Mutations in an antibody Fv designed against a small ubiquitin-related modifier

The target was a small ubiquitin-related modifier from Brassiceae: MSATQEDDKKPVDEGEARIILKVKIVDGYEVIFRMQRSAQLKKLMNAFCDRNFVDFDSIIFLFDGRPLRAEQTPDELDMKDGDEIEAMLNQSGGP

The starting Fv, numbered sequentially along each chain, was: VH: EVQLQQSGPGLVKPSQTLSLTCAISGDSNPKEISFSNWIRQSPSRGLEWLGRTSSRKNSENDYAVSVKSRITINPDTSKNQFSLQLNSVTPEDTAVYYCARLSSRPIFVPGREVKEVWGQGTMVTVSS VL: QAVVTQPASVSGSPGQSITISCTGTSSDDGDFNVISWYQQHPGKAPKLIIYEDSKRPSGISYRFSGSKSGNTASLTISGLQAEDEANYYCSSYAGLMSFGGGTKVTVL

Backbone model:
Amino acid sequence: MSATQEDDKKPVDEGEARIILKVKIVDGYEVIFRMQRSAQLKKLMNAFCDRNFVDFDSIIFLFDGRPLRAEQTPDELDMKDGDEIEAMLNQSGGP
Amino acid sequence: EVQLQQSGPGLVKPSQTLSLTCAISGDSNPKEISFSNWIRQSPSRGLEWLGRTSSRKNSENDYAVSVKSRITINPDTSKNQFSLQLNSVTPEDTAVYYCARLSSRPIFVPGREVKEVWGQGTMVTVSS
Amino acid sequence: QAVVTQPASVSGSPGQSITISCTGTSSDDGDFNVISWYQQHPGKAPKLIIYEDSKRPSGISYRFSGSKSGNTASLTISGLQAEDEANYYCSSYAGLMSFGGGTKVTVL
Repeated sequence: MSATQEDDKKPVDEGEARIILKVKIVDGYEVIFRMQRSAQLKKLMNAFCDRNFVDFDSIIFLFDGRPLRAEQTPDELDMKDGDEIEAMLNQSGGP
Repeated sequence: EVQLQQSGPGLVKPSQTLSLTCAISGDSNPKEISFSNWIRQSPSRGLEWLGRTSSRKNSENDYAVSVKSRITINPDTSKNQFSLQLNSVTPEDTAVYYCARLSSRPIFVPGREVKEVWGQGTMVTVSS
Repeated sequence: QAVVTQPASVSGSPGQSITISCTGTSSDDGDFNVISWYQQHPGKAPKLIIYEDSKRPSGISYRFSGSKSGNTASLTISGLQAEDEANYYCSSYAGLMSFGGGTKVTVL
């Protein structure tokens, strides 16, 4: 749904534009991701979880202090190159 | 300590399916997330990652672009194994095939240690 | 999948330090993001010696160190020993994994 107009072969800056995003945790650990602006942030979230050996539901991702949702895209949030996402433990239960 | 034992035929005819199995034994921590990989190596291609399966909840397998139309990796948690199937093989698929298991405690857990264990390799020749 | 390039060979004398480079190139997945290094002796499976650019697994000698700057990662082996003679591979992970062509290290 985020990429709704692909009428011609002409260059379109939706969907094909790429962005570099930084995912950080409190102690300064940082992982850098490159993704299409039209792609869902689920890709970034899963890649982060893969690299850090955590389940998806154990992490909250924040942009500008607000929780991100997996289905959102960088385009929808008007993210810029070098923007930072904070990753935090989701405290939803047991030890 | 975790060990990987590979099994499967060393000779496969062109157009057939290459099938290998990797058995995981030893003291594994069921709370650790793991990735189970297949890699192959040949003189002409060097090391080539083929794909992996993950113990993460609701994750999908990842496959290398070069083989994604022909490859399947299947975990079998009841047997503590994972397998490789590569369809429609040609002589260019001749290689030593390795399984490898990467595991770690989560990044937020104190005492995090990444561990990676490889099988000893299975030479697979694709020939008439 | 990213393409990463290594020199074909590097040599050094016992006690010296050597450095192996791993340089990424842009592609559709072209982010040269997370680098691992592997050591492989003849007839044996590769062994992970550096992960997440610079971290050592338990049991890996302090003589092995990794670093990354821009699109280039480096593996440095200090205090070179005869048993360090092996092939060394870098790998890049950015959604999909790829290996460099390998570097043969010769101890003179």

All structures and binding effects here were predicted from computer models of the interface, and none was measured.

Mutating VL Gly30 to Ser diminished predicted binding. In the starting design, which served as the parent, this CDR-L1 glycine only grazed target Arg34. The variant could not be placed on the target with confidence, so its contacts offered no explanation. Glycine allows backbone angles that other residues resist, and the loop may have needed that freedom. Gly30 was retained.

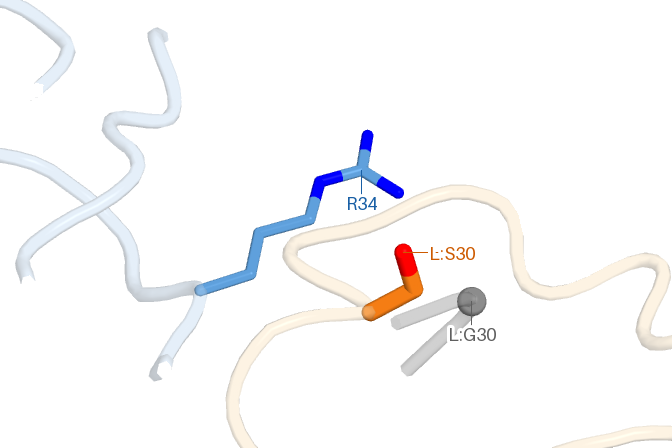
VL Gly30 to Ser near target Arg34, with the variant overlaid on the parent's pose, the old residue in gray, the new one in orange and the target in blue. Dashes in these pictures mark polar contacts in a single prediction; the discussion ignores those that don't recur across predictions.

VH Arg105 to Pro was a predicted upgrade to binding. Both residues made only glancing contact with target Phe53 from CDR-H3, and the neighboring VH Pro106 lost its packing against target Val54, so the contacts did not account for the gain. Proline restricts the backbone, and a second one beside Pro106 may have helped hold the loop in a shape suited to the target. This variant became the parent.

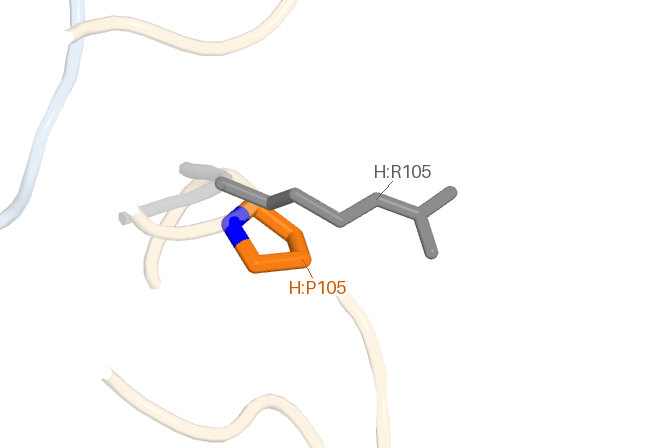
VH Arg105 to Pro, with no target residue near enough to be drawn.

With VH Pro106 changed to Leu, binding was likely to be far poorer. The proline had only brushed target Asn52, Phe53 and Val54, yet the leucine variant had no reliable modelled pose. So large a penalty at so light a contact suggested that the ring mattered for the shape of CDR-H3. The mutation was dropped.

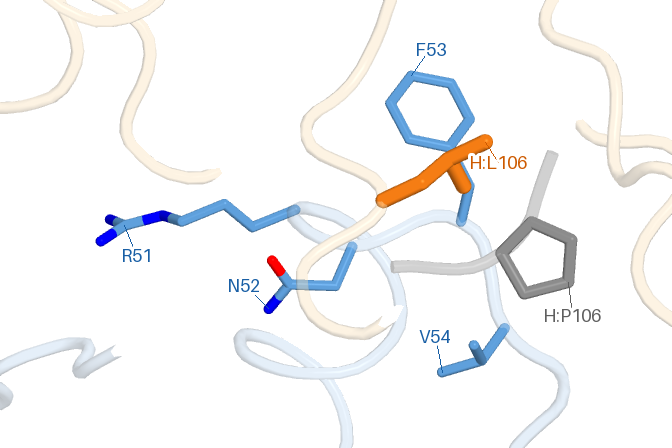
VH Pro106 to Leu, overlaid on the parent's pose beside target Arg51, Asn52, Phe53 and Val54.

Computationally, the binder carrying VH Pro106 to Val also bound far less favorably than the parent. Again, no dependable pose emerged to compare with the proline's light contacts. Valine is close to proline in size, which made excess bulk an unlikely explanation for both results. Loss of the backbone constraint fitted both, and Pro106 stayed.

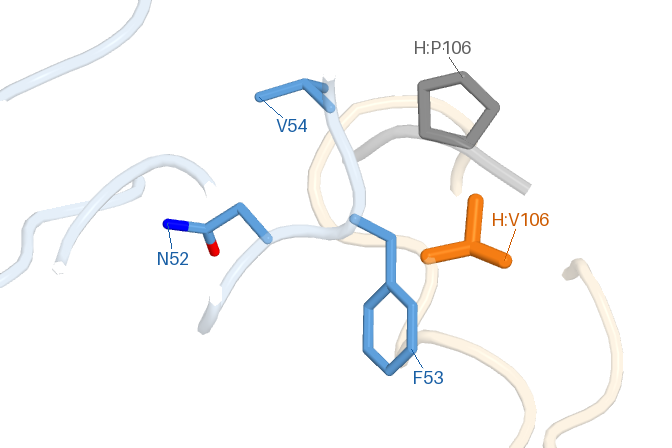
VH Pro106 to Val, overlaid on the parent's pose beside target Asn52, Phe53 and Val54.

Mutating VH Ile33 to Leu sharply diminished predicted binding. The CDR-H1 isoleucine had rested against Phe53 and Val54, a hydrophobic pair in a target loop, whereas the variant's placement was too uncertain to interpret. Leucine has the same size and similar hydrophobicity but branches one carbon farther from the backbone. The position therefore seemed sensitive to shape, and isoleucine was kept.

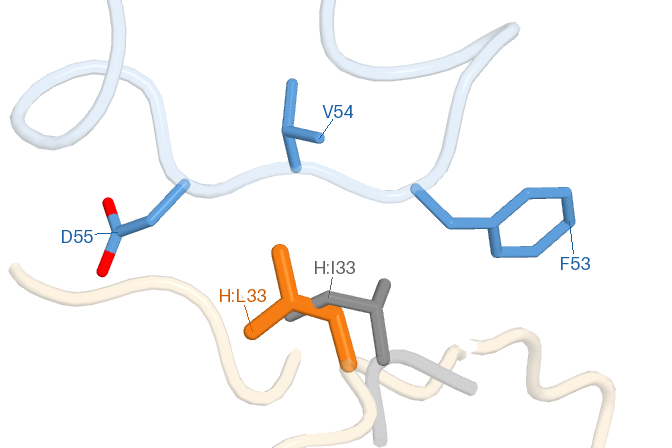
VH Ile33 to Leu beside target Phe53, Val54 and Asp55.

VH Ser103 to Val was a neutral mutation for predicted binding. The CDR-H3 serine had lain at the edge of contact with target Phe53, and valine made no consistent contact at all. Elsewhere, VL Asp29 gained a salt bridge to target Arg18, while VH Val114 lost its packing against Phe53. The added hydrophobic surface apparently found nothing on the target to cover, and the parent was unchanged.

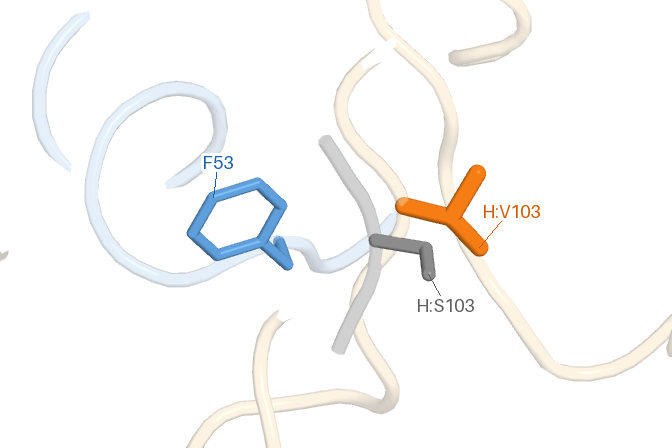
VH Ser103 to Val near target Phe53.

If VH Leu102 was replaced by His, binding was expected to be comparable. Both side chains lay against target Phe53 from the base of CDR-H3, although the variant lost the hydrogen bond from VH Arg56 to target Asn46. Histidine is more polar than leucine, but its flat ring can also sit against an aromatic group, which may explain the tolerance. Leu102 remained.

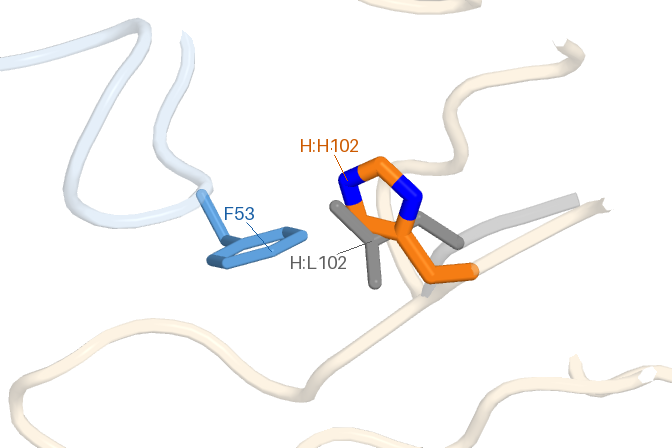
VH Leu102 to His beside target Phe53.

In the models, the binder carrying VL Asn33 to Phe bound more favorably than the parent. Neither residue touched the target consistently, so direct contacts did not explain the improvement. The position lies in CDR-L1 between VL Phe32 and Val34, and an aromatic ring there may have supported the loop in presenting those neighbors. The variant became the parent, now carrying VH Pro105 and VL Phe33.

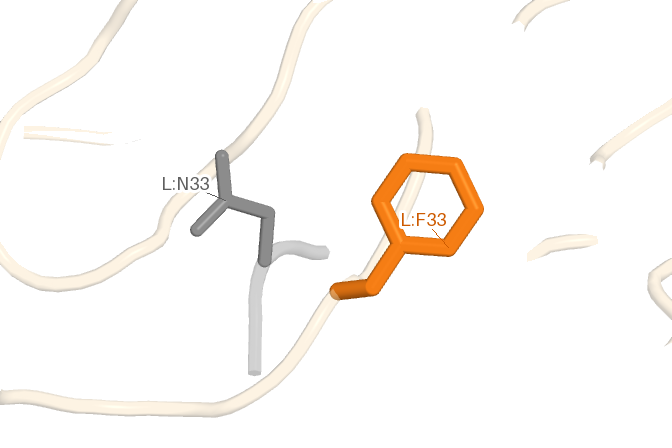
VL Asn33 to Phe, with no target residue within drawing distance.

Mutating VL Asp31 to Val preserved predicted binding. In the parent, this CDR-L1 aspartate lay against target Arg51 and formed a salt bridge with it. Valine instead settled against target Phe33 and Ala47. VH Arg56 gained a hydrogen bond to the backbone of target Asn46, and VH Lys57 lost its backbone hydrogen bond to target Asp55. The nonpolar contact may have roughly repaid the lost charge pair. The mutation was not carried forward.

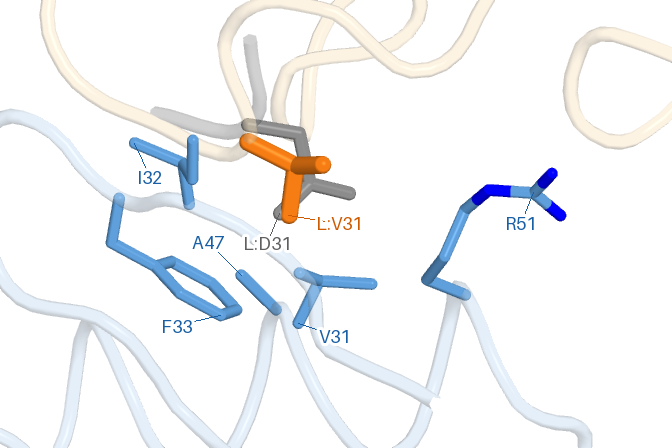
VL Asp31 to Val among target Val31, Ile32, Phe33, Ala47 and Arg51.

The models treated VL Phe32 to Tyr as neutral for binding. The CDR-L1 phenylalanine had covered the target strand residues Ile20, Ile32, Phe33 and Arg34, with a backbone-to-backbone hydrogen bond to Ile32. Tyrosine kept the packing with Ile32 and Phe33 and reached target Arg51, but gave up the rest. VL Asp31 meanwhile gained packing and a salt bridge with target Arg34. Either aromatic ring seemed able to serve this surface, and the parent kept phenylalanine.

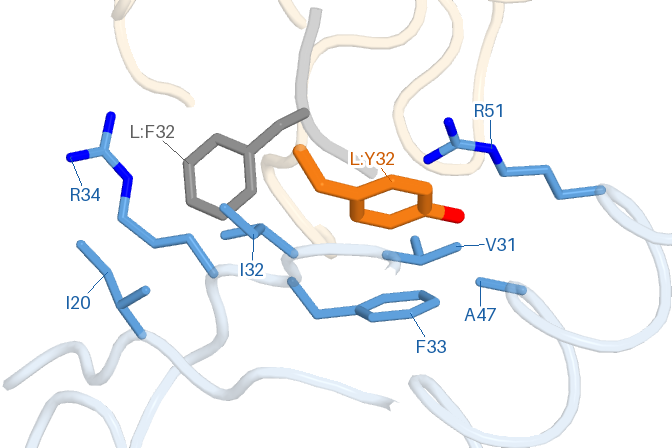
VL Phe32 to Tyr among target Ile20, Ile32, Phe33, Arg34 and Arg51.

With VH Leu102 changed to Thr, binding was likely to be about the same. Threonine still met target Phe53. Farther away, VL Asp28 gained a salt bridge to target Arg18, VL Phe32 reached target Val23, and a backbone hydrogen bond with target Arg34 passed from VL Gly30 to VL Asp31. VH Ile107 lost contact with target Tyr29. Since leucine, histidine and threonine fared alike, position 102 appeared undemanding about size and polarity. Leucine was left in place.

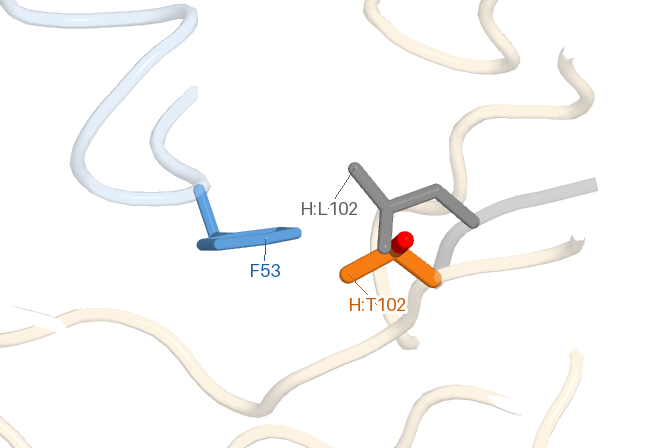
VH Leu102 to Thr beside target Phe53.

Computationally, the binder carrying VH Arg56 to Tyr bound less favorably than the parent. The CDR-H2 arginine had formed a salt bridge with Asp50 and a hydrogen bond with Asn46 on the target helix, while lying along target Cys49, Val54 and Asp55. Tyrosine only skimmed Asp55, and VH Lys57 lost its backbone hydrogen bond to that residue. New contacts, from VL Tyr93 to target Asp50 and between the backbones of VL Asp31 and target Arg34, did not compensate. This acidic patch seemed to call for arginine's reach and positive charge, so Arg56 was kept.

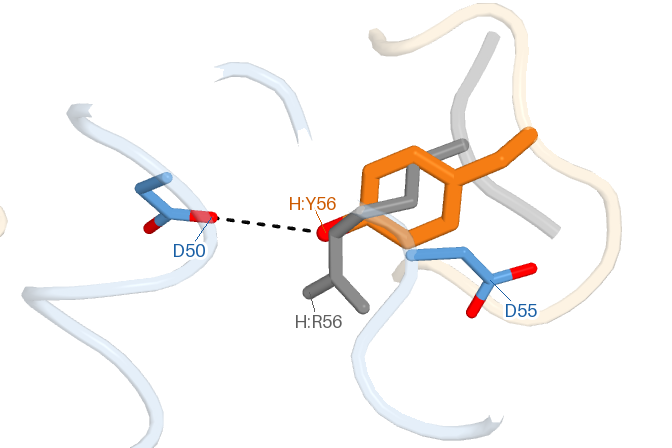
VH Arg56 to Tyr near target Asp50 and Asp55, with the parent overlaid on the variant's pose.

Mutating VH Phe35 to His together with VL Asp29 to Phe enhanced predicted binding. In CDR-H1, histidine kept the phenylalanine's packing against target Asp50 and Phe53 and added a hydrogen bond to the Asp50 backbone. In CDR-L1, the aspartate had contacted target Arg18 and Met35, with a salt bridge to Arg18, whereas its replacement made no lasting contact. The pose shifted, VH Val114 left target Phe53, and the backbone hydrogen bonds from VH Lys57 to target Asp55 and from VL Gly30 to target Arg34 disappeared. A ring that both packs and hydrogen-bonds could suit the end of a helix, but neither mutation was tested alone, so the gain belonged to the pair. Both entered the parent.

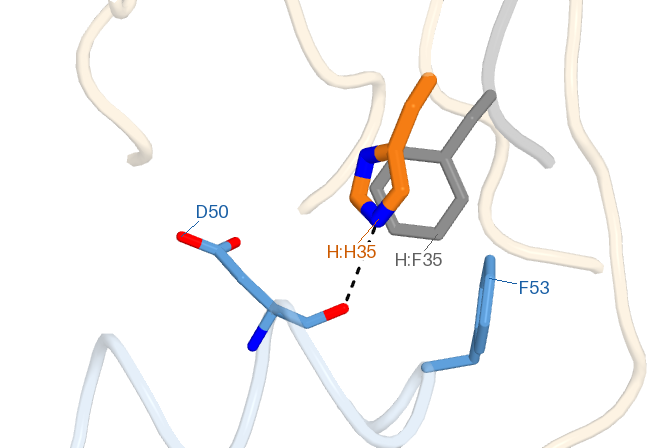
VH Phe35 to His beside target Asp50 and Phe53.

VL Val34 to Glu was a downgrade to predicted binding. The CDR-L1 valine had leaned on target Arg51. Glutamate kept that contact and added a salt bridge to it, along with a hydrogen bond to target Tyr29. However, the pose moved. VH Arg56 gained packing with target Val54, but VH Ile107 came away from target Ile25, VL Phe32 left target Ile20, and VL Asp28 lost its salt bridge to target Arg34. These losses, and the cost of stripping water from a carboxylate, probably outweighed the new bonds. Valine was retained.

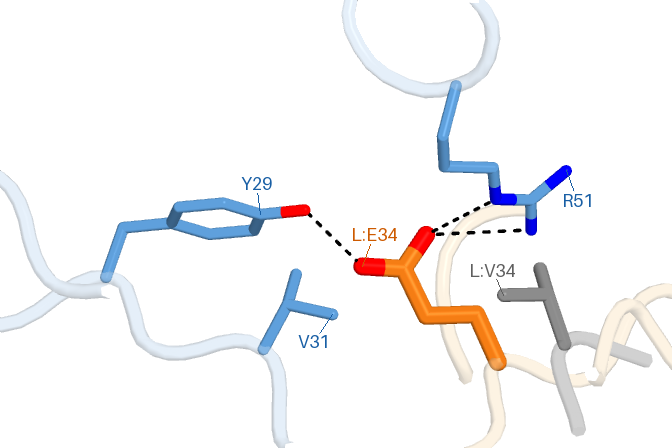
VL Val34 to Glu near target Tyr29, Val31 and Arg51.

If VH Ile107 to Tyr and VL Leu96 to Val were made together, binding was expected to be comparable. In CDR-H3, tyrosine kept the isoleucine's packing against target Ile25 and Asn52 and its backbone-to-backbone hydrogen bond with Asn52, and also reached target Val54. In CDR-L3, the shorter valine gave up a marginal contact with target Met1, and VL Tyr93 lost its packing against target Arg51. Position 107 appeared to have room for a larger ring, though opposing effects of the two mutations could have cancelled. Neither was adopted.

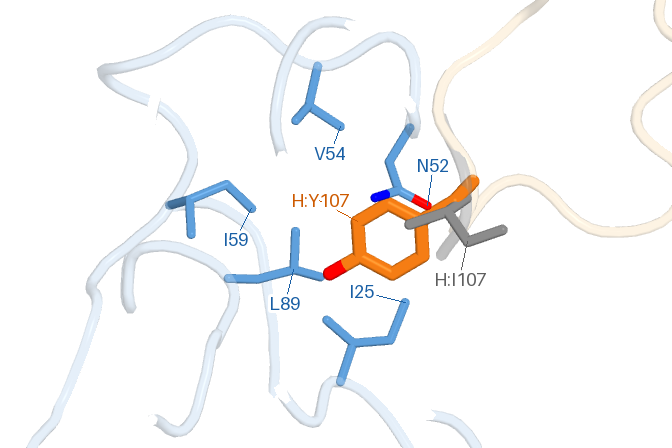
VH Ile107 to Tyr among target Ile25, Asn52, Val54, Ile59 and Leu89.

In the models, the binder carrying VL Tyr93 to Arg bound far less favorably than the parent. The CDR-L3 tyrosine had rested against target Arg51. Arginine instead formed a salt bridge with target Asp50, and the pose shifted. VH Arg56 lost its own salt bridge to Asp50 and its hydrogen bond to target Asn46. The shift did move VH Asp62 away from the like charge of Asp50, and it brought VH Arg56 onto target Val54, VH Lys57 into a backbone hydrogen bond with target Asp55, and VL Asp28 into a salt bridge with target Arg18. Those gains fell short, perhaps because the new arginine competed for Asp50 while removing a good partner for Arg51. Tyr93 stayed.

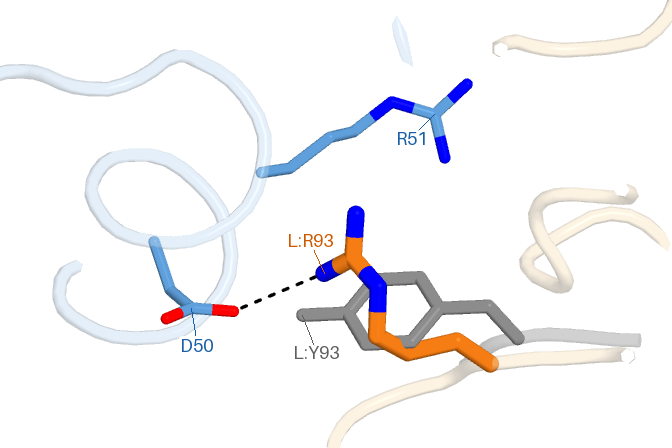
VL Tyr93 to Arg beside target Asp50 and Arg51.

The best design carried VH Phe35 to His, VH Arg105 to Pro, VL Asp29 to Phe and VL Asn33 to Phe. It was predicted to bind far better than the starting design, with moderate confidence in the modelled interface.

Its sequence was: VH: EVQLQQSGPGLVKPSQTLSLTCAISGDSNPKEISHSNWIRQSPSRGLEWLGRTSSRKNSENDYAVSVKSRITINPDTSKNQFSLQLNSVTPEDTAVYYCARLSSPPIFVPGREVKEVWGQGTMVTVSS VL: QAVVTQPASVSGSPGQSITISCTGTSSDFGDFFVISWYQQHPGKAPKLIIYEDSKRPSGISYRFSGSKSGNTASLTISGLQAEDEANYYCSSYAGLMSFGGGTKVTVL

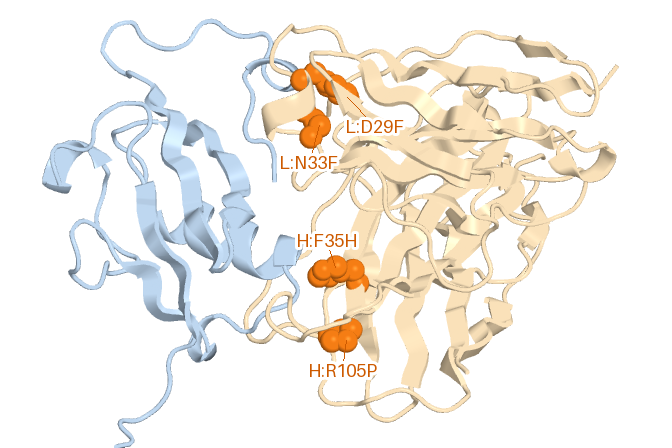
The whole final complex, with the target in pale blue, the binder in pale orange and the side chains that differ from the start as orange spheres.

The predictions favored nonpolar cover for target Phe53 and Val54, with isoleucine specifically at VH 33 and a more permissive contact at VH 102. VH Ile107 held target Ile25 and Asn52, and VH Phe108, which was never varied, spanned target Ile25, Val54, Ile59, Met88 and Leu89. Around target Asp50, the models favored a long, positive side chain at VH 56 and a ring at VH 35, where histidine was supported only alongside VL Phe29. The framework residue VH Asp62 remained an untested like charge near Asp50. The VL side was best served by an aromatic ring at position 32 against the target strands, and by uncharged Val34 and Tyr93 against target Arg51.

The predictions also favored residues with little or no target contact, namely VH Pro105 and Pro106 and VL Gly30 and Phe33, possibly for their effect on loop shape. They argued against replacing VH Pro106, VH Ile33 or VH Arg56, and against adding a salt bridge to target Asp50 or Arg51 at the expense of the packing and bonds already in place.